Interviewer: A phenylalanine sits on a helix at this site, with acidic and basic side chains nearby. It belongs to the target, Mini-ribonuclease 3 from Negativicutes, and the binder is a nanobody, numbered sequentially along its chain.

The target sequence is: MEKDLIKTLSPLVLAHVGDAYFSLYVRTRLLQVTHNITHLHDLSAKIVSAPAQAKTYHAIENFLTDDERDTFRRGRNAKSHAPRNATITEYHASTGFEALLGDLFLRKDFTRLDEICELAFKEALTWKI

The starting binder is: QVQLVESGGGLVQAGGSLRLSCTASGRDLNFYAQAWFRQAPGKEREFLATVFTRKGRKYYMDSVKGRFTISRDKGKNTVYLQMDSLKPEDTAVYYCTARHLFQPFGDYWGQGTQVTVSS

Computed backbone of the complex, before any changes:
């Protein structure tokens, strides 16, 4: 995908791509943790949940560049229909995190993408989700 | 195939310092995440810090930020953990790991080195 086209994509479209990538990344990484399908399902669902992604982003945000934090904010600030509360705040942060991942994926910055995903995965495992 | 050997563990008094080394053999590590973990008796394994070999970017867990420093000597294919202001709760077996960023399998683990911090 051309980089100029990527700049025109809405943050919600970027988050749609990032959601798929992070889910695949987590499921794949969990194979070193367990081969039990029930555990794989339960752990992956917890790690990719909006609350977990929000907590993870805040833990790793100082590792990110200014441009990467800007992309997060574009996704976090994107319009949604959900009412405001703590759960809504987590959903917006998860959308911001996924928009960052989607942007990196479409730009083919796979090294940076997987550095961020690996930290997110390691942070999530430390919480014993 | 990568083999990891930790060294530099031992007994140290509280407030002291220790430097762990982890030397990789088998191949040059490019596009890897090298990390340190520890496991205290009766506790689960704890992630401490990572360095990404491509550009040397580093990340620390809050539990060790400010006290521990991860670094890498590319020429020696060695990653270090400098541990300062050690506390008895830092007593654990310390493991280094290496993971290729683009492969689903390929986490390599050393055998571990014991660190014991006496009060």
């Amino acid at each position: 995908m051309e980089k100029d086209l990527i700049k025109t994509l809405s943050p919600l479209v970027l988050a749609h791509v990032g959601d798929a990538y992070f889910s695949l990344y987590v499921r794949t990484r969990l194979l070193q943790v367990t081969h039990n399908i029930t555990h794989l399902h339960d752990l992956s669902a917890k790690i990719v949940s909006a609350p977990a992604q929000a907590k993870t982003y805040h833990a790793i945000e100082n590792f990110l560049t200014d441009d990467e934090r800007d992309t997060f904010r574009r996704g976090r600030n994107a319009k949604s229909h959900a009412p405001r509360n703590a759960t809504i705040t987590e959903y917006h942060a998860s959308t911001g995190f996924e928009a960052l991942l989607g942007d990196l994926f479409l730009r083919k910055d796979f090294t940076r993408l997987d550095e961020i995903c690996e930290l997110a995965f390691k942070e999530a495992l430390t919480w014993k989700i | 195939q990568v083999q990891l050997v930790e060294s530099g563990g031992g007994l140290v008094q509280a407030g002291g310092s220790l430097r762990l080394s982890c030397t990789a053999s088998g191949r040059d590590l490019n596009f890897y995440a090298q990390a340190w973990f520890r496991q205290a008796p009766g506790k689960e394994r704890e992630f401490l810090a990572t360095v990404f070999t491509r550009k040397g970017r580093k990340y620390y867990m809050d539990s060790v930020k400010g006290r521990f420093t991860i670094s890498r000597d590319k020429g020696k294919n060695t990653v270090y953990l400098q541990m300062d202001s050690l506390k008895p709760e830092d007593t654990a077996v310390y493991y280094c790991t290496a993971r290729h960023l683009f492969q689903p399998f390929g986490d390599y683990w050393g055998q571990g080195t014991q660190v014991t911090v006496s009060s």

How should we read the comparisons?

Designer: That phenylalanine is the target's F63. All structures and binding changes here are computed, with nothing measured. Each trial mutates the incumbent, the best design so far, and is compared with it.

Interviewer: Suppose someone swaps in F105K. Is that a predicted upgrade for binding?

Designer: No, a large downgrade. F105, in the binder's CDR3, rests against the target's L31, and with lysine the model finds no reliable pose. A charged tip probably suits that hydrophobic contact poorly.

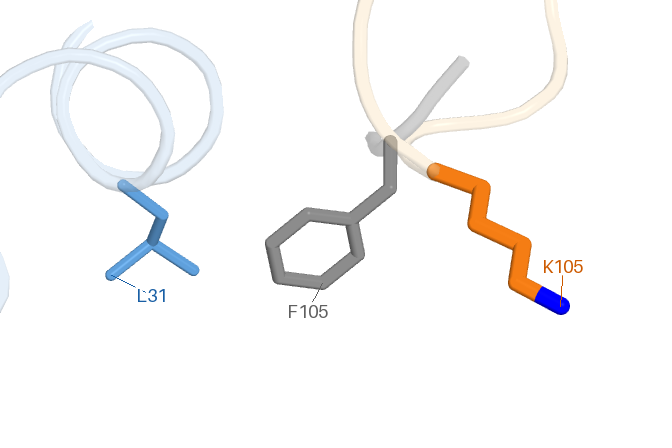
F105K on the earlier pose near L31, with the old side chain gray, the new one orange and target residues blue. Throughout, dashed lines are the polar contacts of just the one model drawn; the text counts only contacts that most of the models share.

Interviewer: Could F52V cost the binder some of its grip?

Designer: Yes, the predicted grip loosens sharply. The CDR2 ring at 52 lies against the target's F63, E115 and L119. Valine leaves the docking uncertain, presumably because it is too short to span that surface.

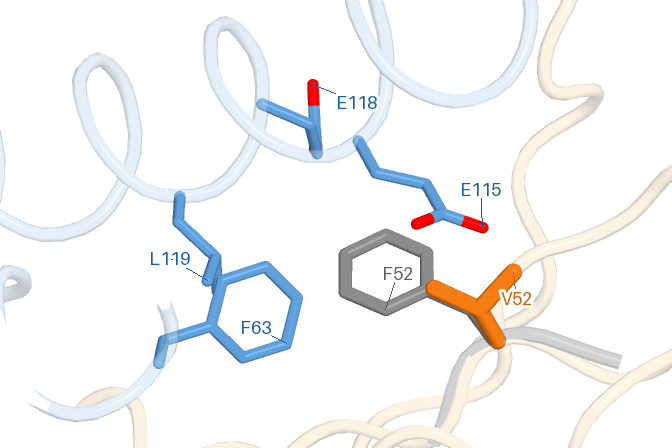
F52V on the earlier pose, near the target's F63, E115 and L119.

Interviewer: What's the binding outcome of N30D with F102A?

Designer: A large predicted reduction, with no dependable pose. N30 in CDR1 has no steady contact, while F102 in CDR3 covers the target's F110, T111 and D114. Losing that ring is the likelier cause, but the mutations aren't separated.

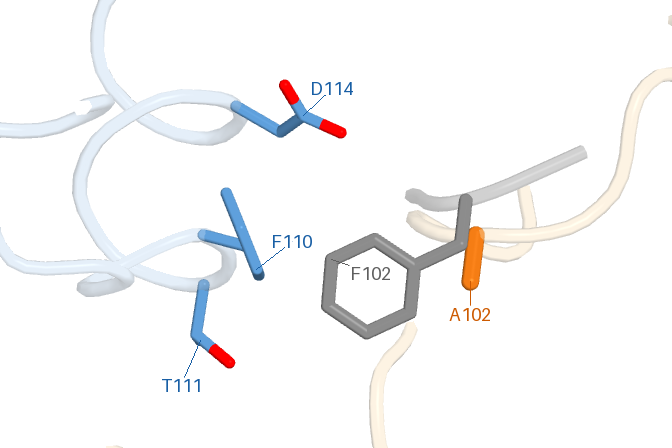
F102A on the earlier pose, near the target's F110, T111 and D114.

Interviewer: Is the binder worse than the incumbent after F52I and R57F?

Designer: Yes, it is predicted to bind far worse, and no convincing complex emerges. R57 in CDR2 lies along the target's F63 and R112 and forms a salt bridge with E115. Phenylalanine can't supply that charge, and isoleucine lacks the flat face of F52. Either could be responsible.

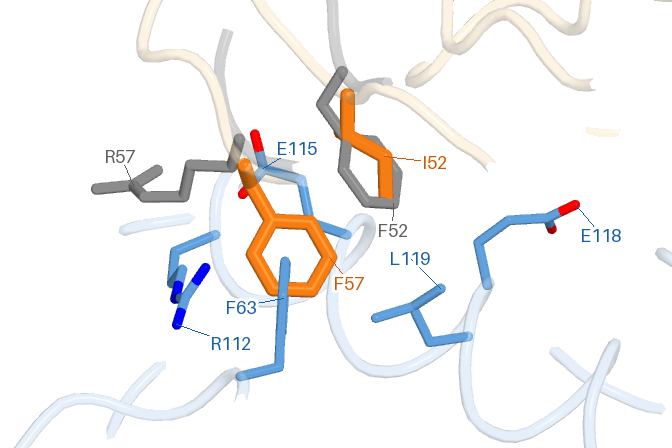
F52I and R57F on the earlier pose, near the target's F63, R112, E115 and L119.

Interviewer: Would F105L with D107G be an upgrade?

Designer: No, more of a wash in the model, so the starting design stays. Leucine keeps the contact with the target's L31 and adds a backbone hydrogen bond to Q32. Glycine at CDR3 position 107 gives up a salt bridge to the target's R29. Gain and loss may cancel.

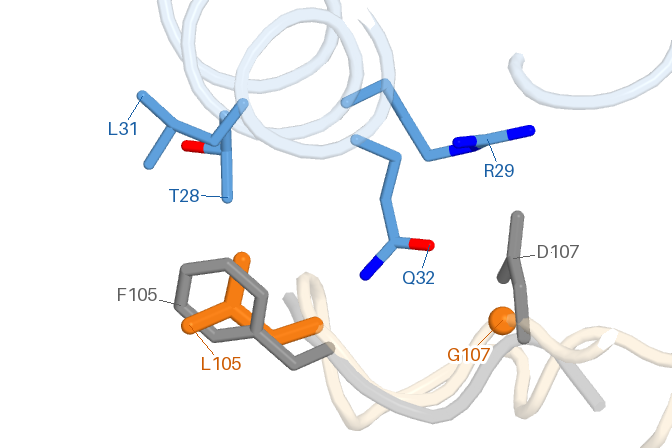
F105L and D107G near the target's R29, L31 and Q32.

Interviewer: Could R57S with K58T weaken the grip?

Designer: Yes, the computed grip loosens greatly, and the binder's placement becomes unreliable. Serine has neither the reach nor the charge to pair with the target's E115. Neighboring K58 only grazes the target's F63, so I suspect the arginine's loss more.

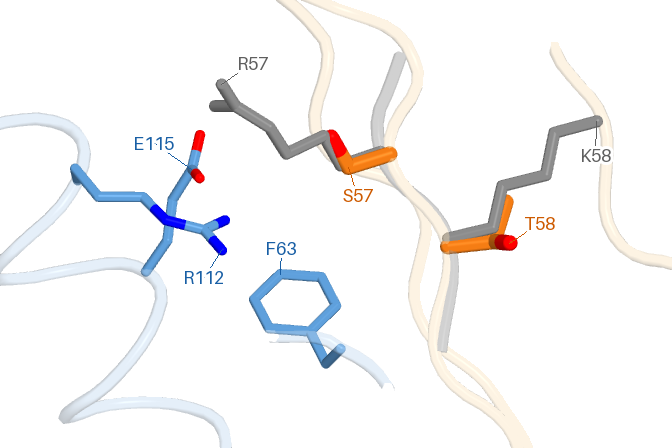
R57S and K58T on the earlier pose, near the target's F63, R112 and E115.

Interviewer: What comes of F52Y with R57K?

Designer: A large reduction in predicted binding, again without a trustworthy pose. Both look conservative, but tyrosine adds a hydroxyl where F52 meets the target's F63 and L119, and lysine lacks arginine's broad, flat tip for pairing with E115. The fit may be exacting at either position.

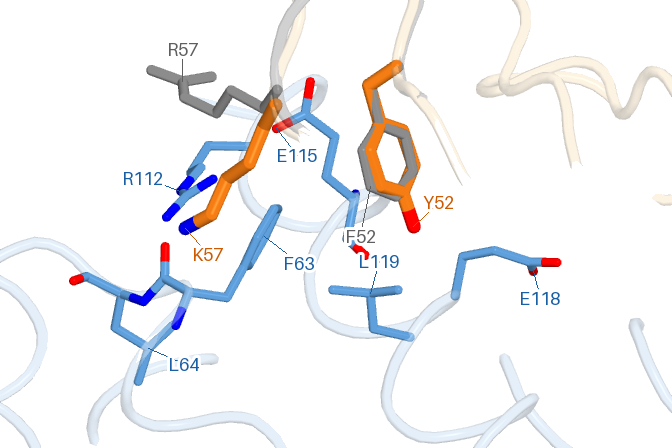
F52Y and R57K on the earlier pose, near the target's F63, E115 and L119.

Interviewer: Is the binder worse after Y32K and D107E?

Designer: No, it is predicted to bind better, and this becomes the incumbent. Y32 in CDR1 has no steady partner, whereas K32 forms a salt bridge with the target's D114. The longer E107 keeps the bridge to the target's R29 and also reaches K122. The binder's R54 and R99 gain bridges to D109 and D114 respectively. Better charge pairing plausibly explains the gain, though neither mutation earns sole credit.

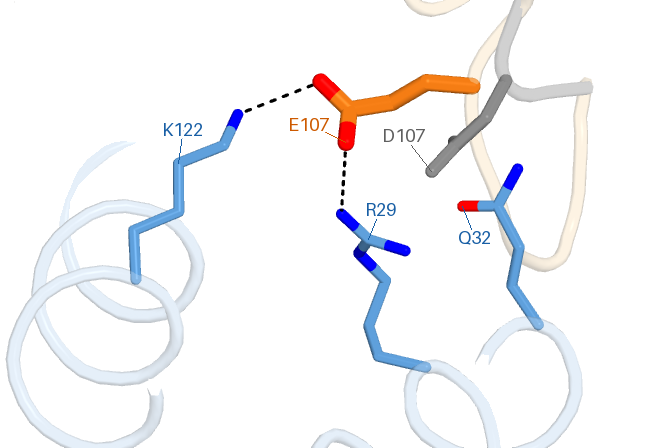
D107E near the target's R29, Q32 and K122.

Interviewer: Suppose we swap in P104I and F105W. An upgrade?

Designer: No, a predicted downgrade. In CDR3, isoleucine sits more closely against the target's T28 than proline does, but tryptophan loses L31 and only brushes T28 and Q32. The binder's K32 also loses its bridge to D114. Extra bulk or the missing proline may reshape the loop.

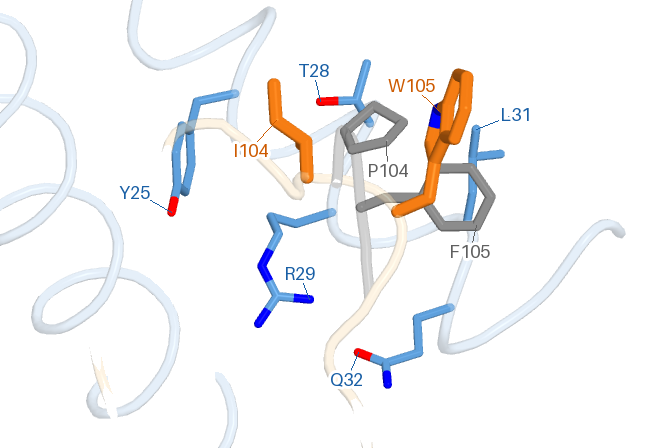
P104I and F105W near the target's T28, L31 and Q32.

Interviewer: Could R54K with Y59L cost some grip?

Designer: Yes, a great deal in the model, which can't settle on a pose. Y59 in CDR2 lies against the target's I60, F63 and L119, and hydrogen-bonds to E123 and the backbone of A59. Leucine has no hydroxyl for those bonds. Lysine preserves the charge at 54, so Y59L looks more suspect.

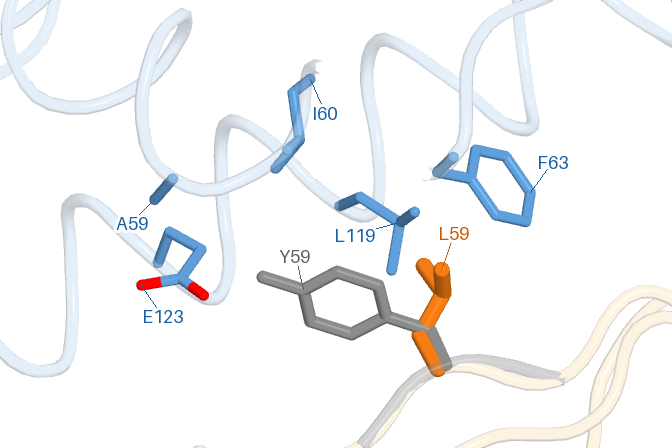
Y59L on the earlier pose, near the target's A59, I60, F63, L119 and E123.

Interviewer: What's the outcome of R54D?

Designer: A predicted improvement, and it is carried forward. This CDR2 residue still touches the target's T111, but it loses the salt bridge to D109 and puts a negative charge near E115. The contacts don't explain the gain, though they suggest that bridge is dispensable.

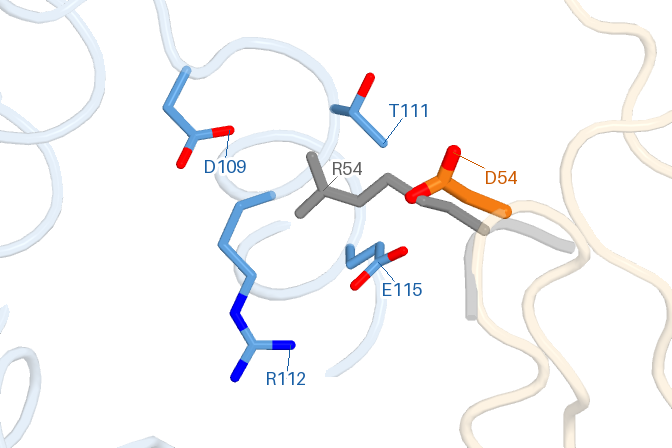
R54D near the target's D109, T111, R112 and E115.

Interviewer: Is the binder worse after K58T alone?

Designer: No, it is expected to bind about the same, and the incumbent stays. Either side chain merely skims the target's F63. That points to R57S as the damaging half of the earlier pair, although the background has since changed.

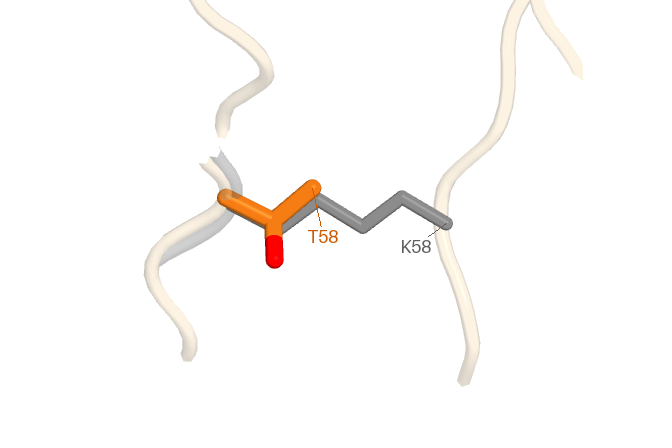
K58T, with no target residue close enough to be drawn.

Interviewer: Would H100I be an upgrade?

Designer: No, the model calls it a downgrade. Neither residue at this CDR3 position holds a steady target contact, yet the binder's K32 loses D114 and its F105 loses L31. The effect seems indirect, perhaps because histidine helps shape the loop.

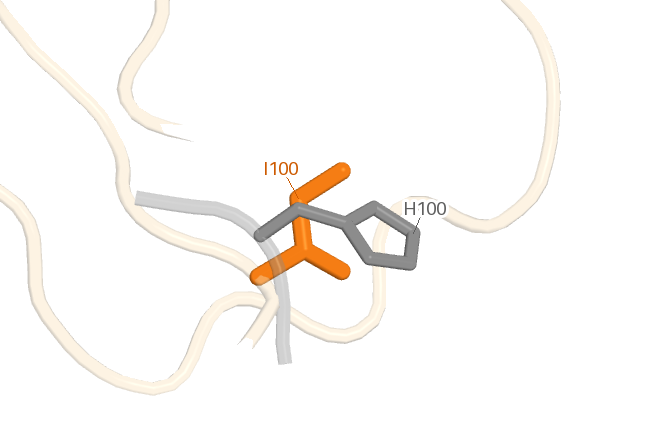
H100I, with no target residue near enough to be shown.

Interviewer: Could D54E with R99Y loosen the grip?

Designer: Yes, the predicted grip loosens severely. E54 gains a hydrogen bond to the target's T111. But R99 in CDR3 bridges the target's D114 and E118 and hydrogen-bonds to Y25, while tyrosine only leans on E118. The binder's K32 loses D114 too. Leaving those acids without their positive partners is the probable cost, though neither mutation is tried alone.

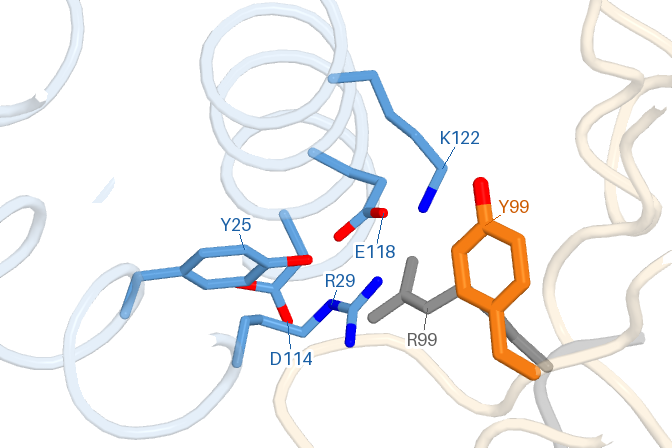
R99Y near the target's Y25, D114 and E118.

Interviewer: What's the outcome of Y59V with G106E?

Designer: A large reduction in modelled binding, and the pose shifts. Valine touches the target's K122 and E123 but loses the tyrosine's hydrogen bonds and its hydrophobic partners, and the binder's F52 comes off F63. E106 in CDR3 finds no steady partner. I infer that Y59 helps seat the binder, although losing glycine's flexibility could contribute.

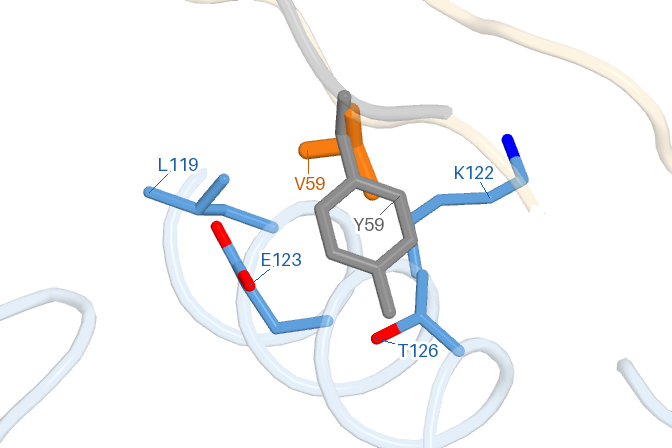
Y59V, with the old binder laid onto the new pose, near the target's L119, K122 and E123.

Interviewer: Is the binder worse after F52W and F105T?

Designer: Yes, far worse by prediction, with no credible docking. Tryptophan may crowd the space beside the target's F63 and L119, while threonine offers T28 and L31 much less hydrophobic surface. Either could account for it.

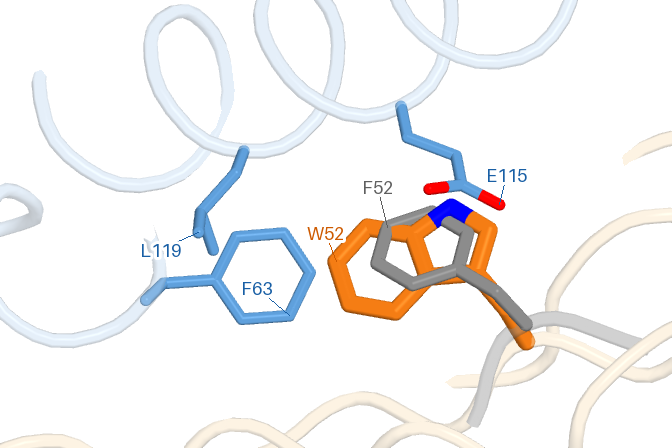
F52W on the earlier pose, near the target's F63, E115 and L119.

Interviewer: Suppose T50I and R57Y go in. Is that an upgrade?

Designer: No, a computed downgrade. I50 in CDR2 gains contact with the target's K122, and Y57 still lies against F63 and R112. But the bridge to E115 goes, as does the one from the binder's K32 to D114. Packing apparently doesn't make up for those charge pairs.

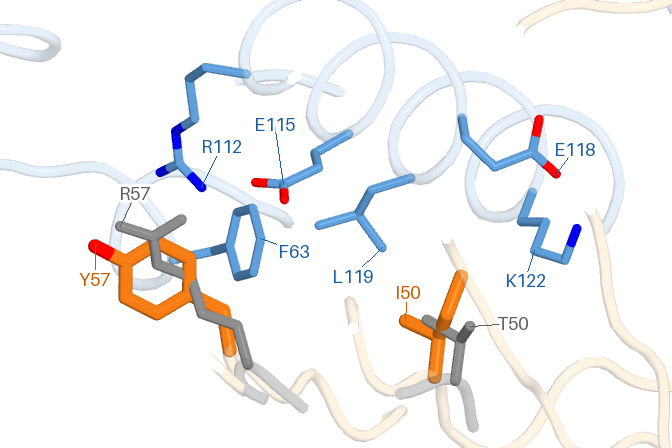
T50I and R57Y near the target's F63, R112, E115 and K122.

Interviewer: Could A33E with G106V cost the binder some grip?

Designer: No, the predicted grip tightens, and both mutations are kept. A33 in CDR1 has no steady contact, whereas E33 forms a salt bridge with the target's K122, despite sitting near the like-charged E118. V106 has no lasting partner, and the binder's F105 trades L31 for a backbone hydrogen bond to Q32. The new bridge is a plausible cause, but valine could also act through loop shape.

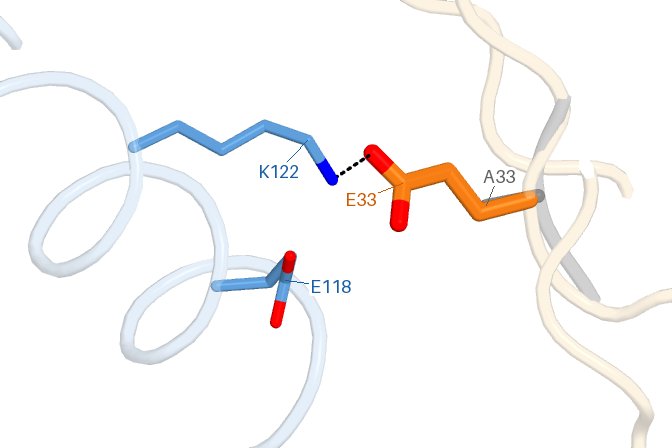
A33E near the target's E118 and K122.

Interviewer: Which design comes out best overall?

Designer: That one, carrying Y32K, A33E, R54D, G106V and D107E. It is predicted to bind far better than the start, with a confidently modelled interface.

Its sequence is: QVQLVESGGGLVQAGGSLRLSCTASGRDLNFKEQAWFRQAPGKEREFLATVFTDKGRKYYMDSVKGRFTISRDKGKNTVYLQMDSLKPEDTAVYYCTARHLFQPFVEYWGQGTQVTVSS

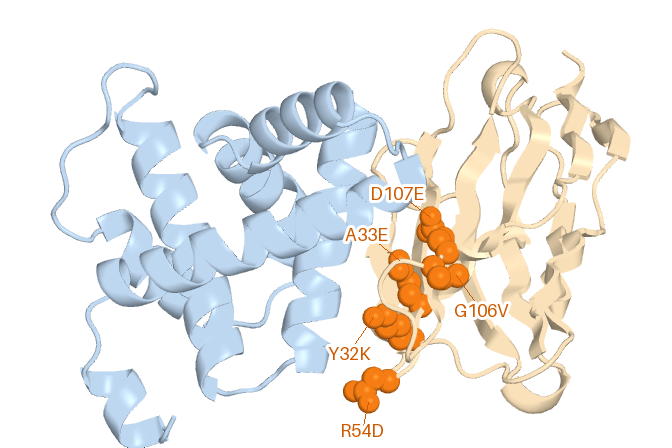
The whole final complex, with the target pale blue, the binder pale orange and side chains that differ from the start as orange spheres.

Interviewer: So what does this target want from a binder?

Designer: The predictions favor an aromatic core with matched charges around it. Against the target's F63 and L119, they favor phenylalanine at binder position 52 and tyrosine at 59, whose hydroxyl can hydrogen-bond. Beside these, arginine at 57 pairs with E115. The framework's F37, F47 and M61 lie along the target helix bearing K122, E123 and T126.

Positive side chains at binder positions 32 and 99 suit the target's D114 and E118, while glutamates at 33 and 107 suit K122 and R29. Aspartate is preferred to arginine at 54, for reasons the contacts leave open. Position 105 seems to need a hydrophobic residue such as phenylalanine or leucine, and 58 tolerates threonine.

The predictions argue against shrinking F52, putting lysine at 105, or replacing H100 with isoleucine. On the less direct evidence of paired mutations, they also discourage replacing R57, Y59, R99 or F102, or gaining packing at the expense of the salt bridges to the target's D114, E115 and E118.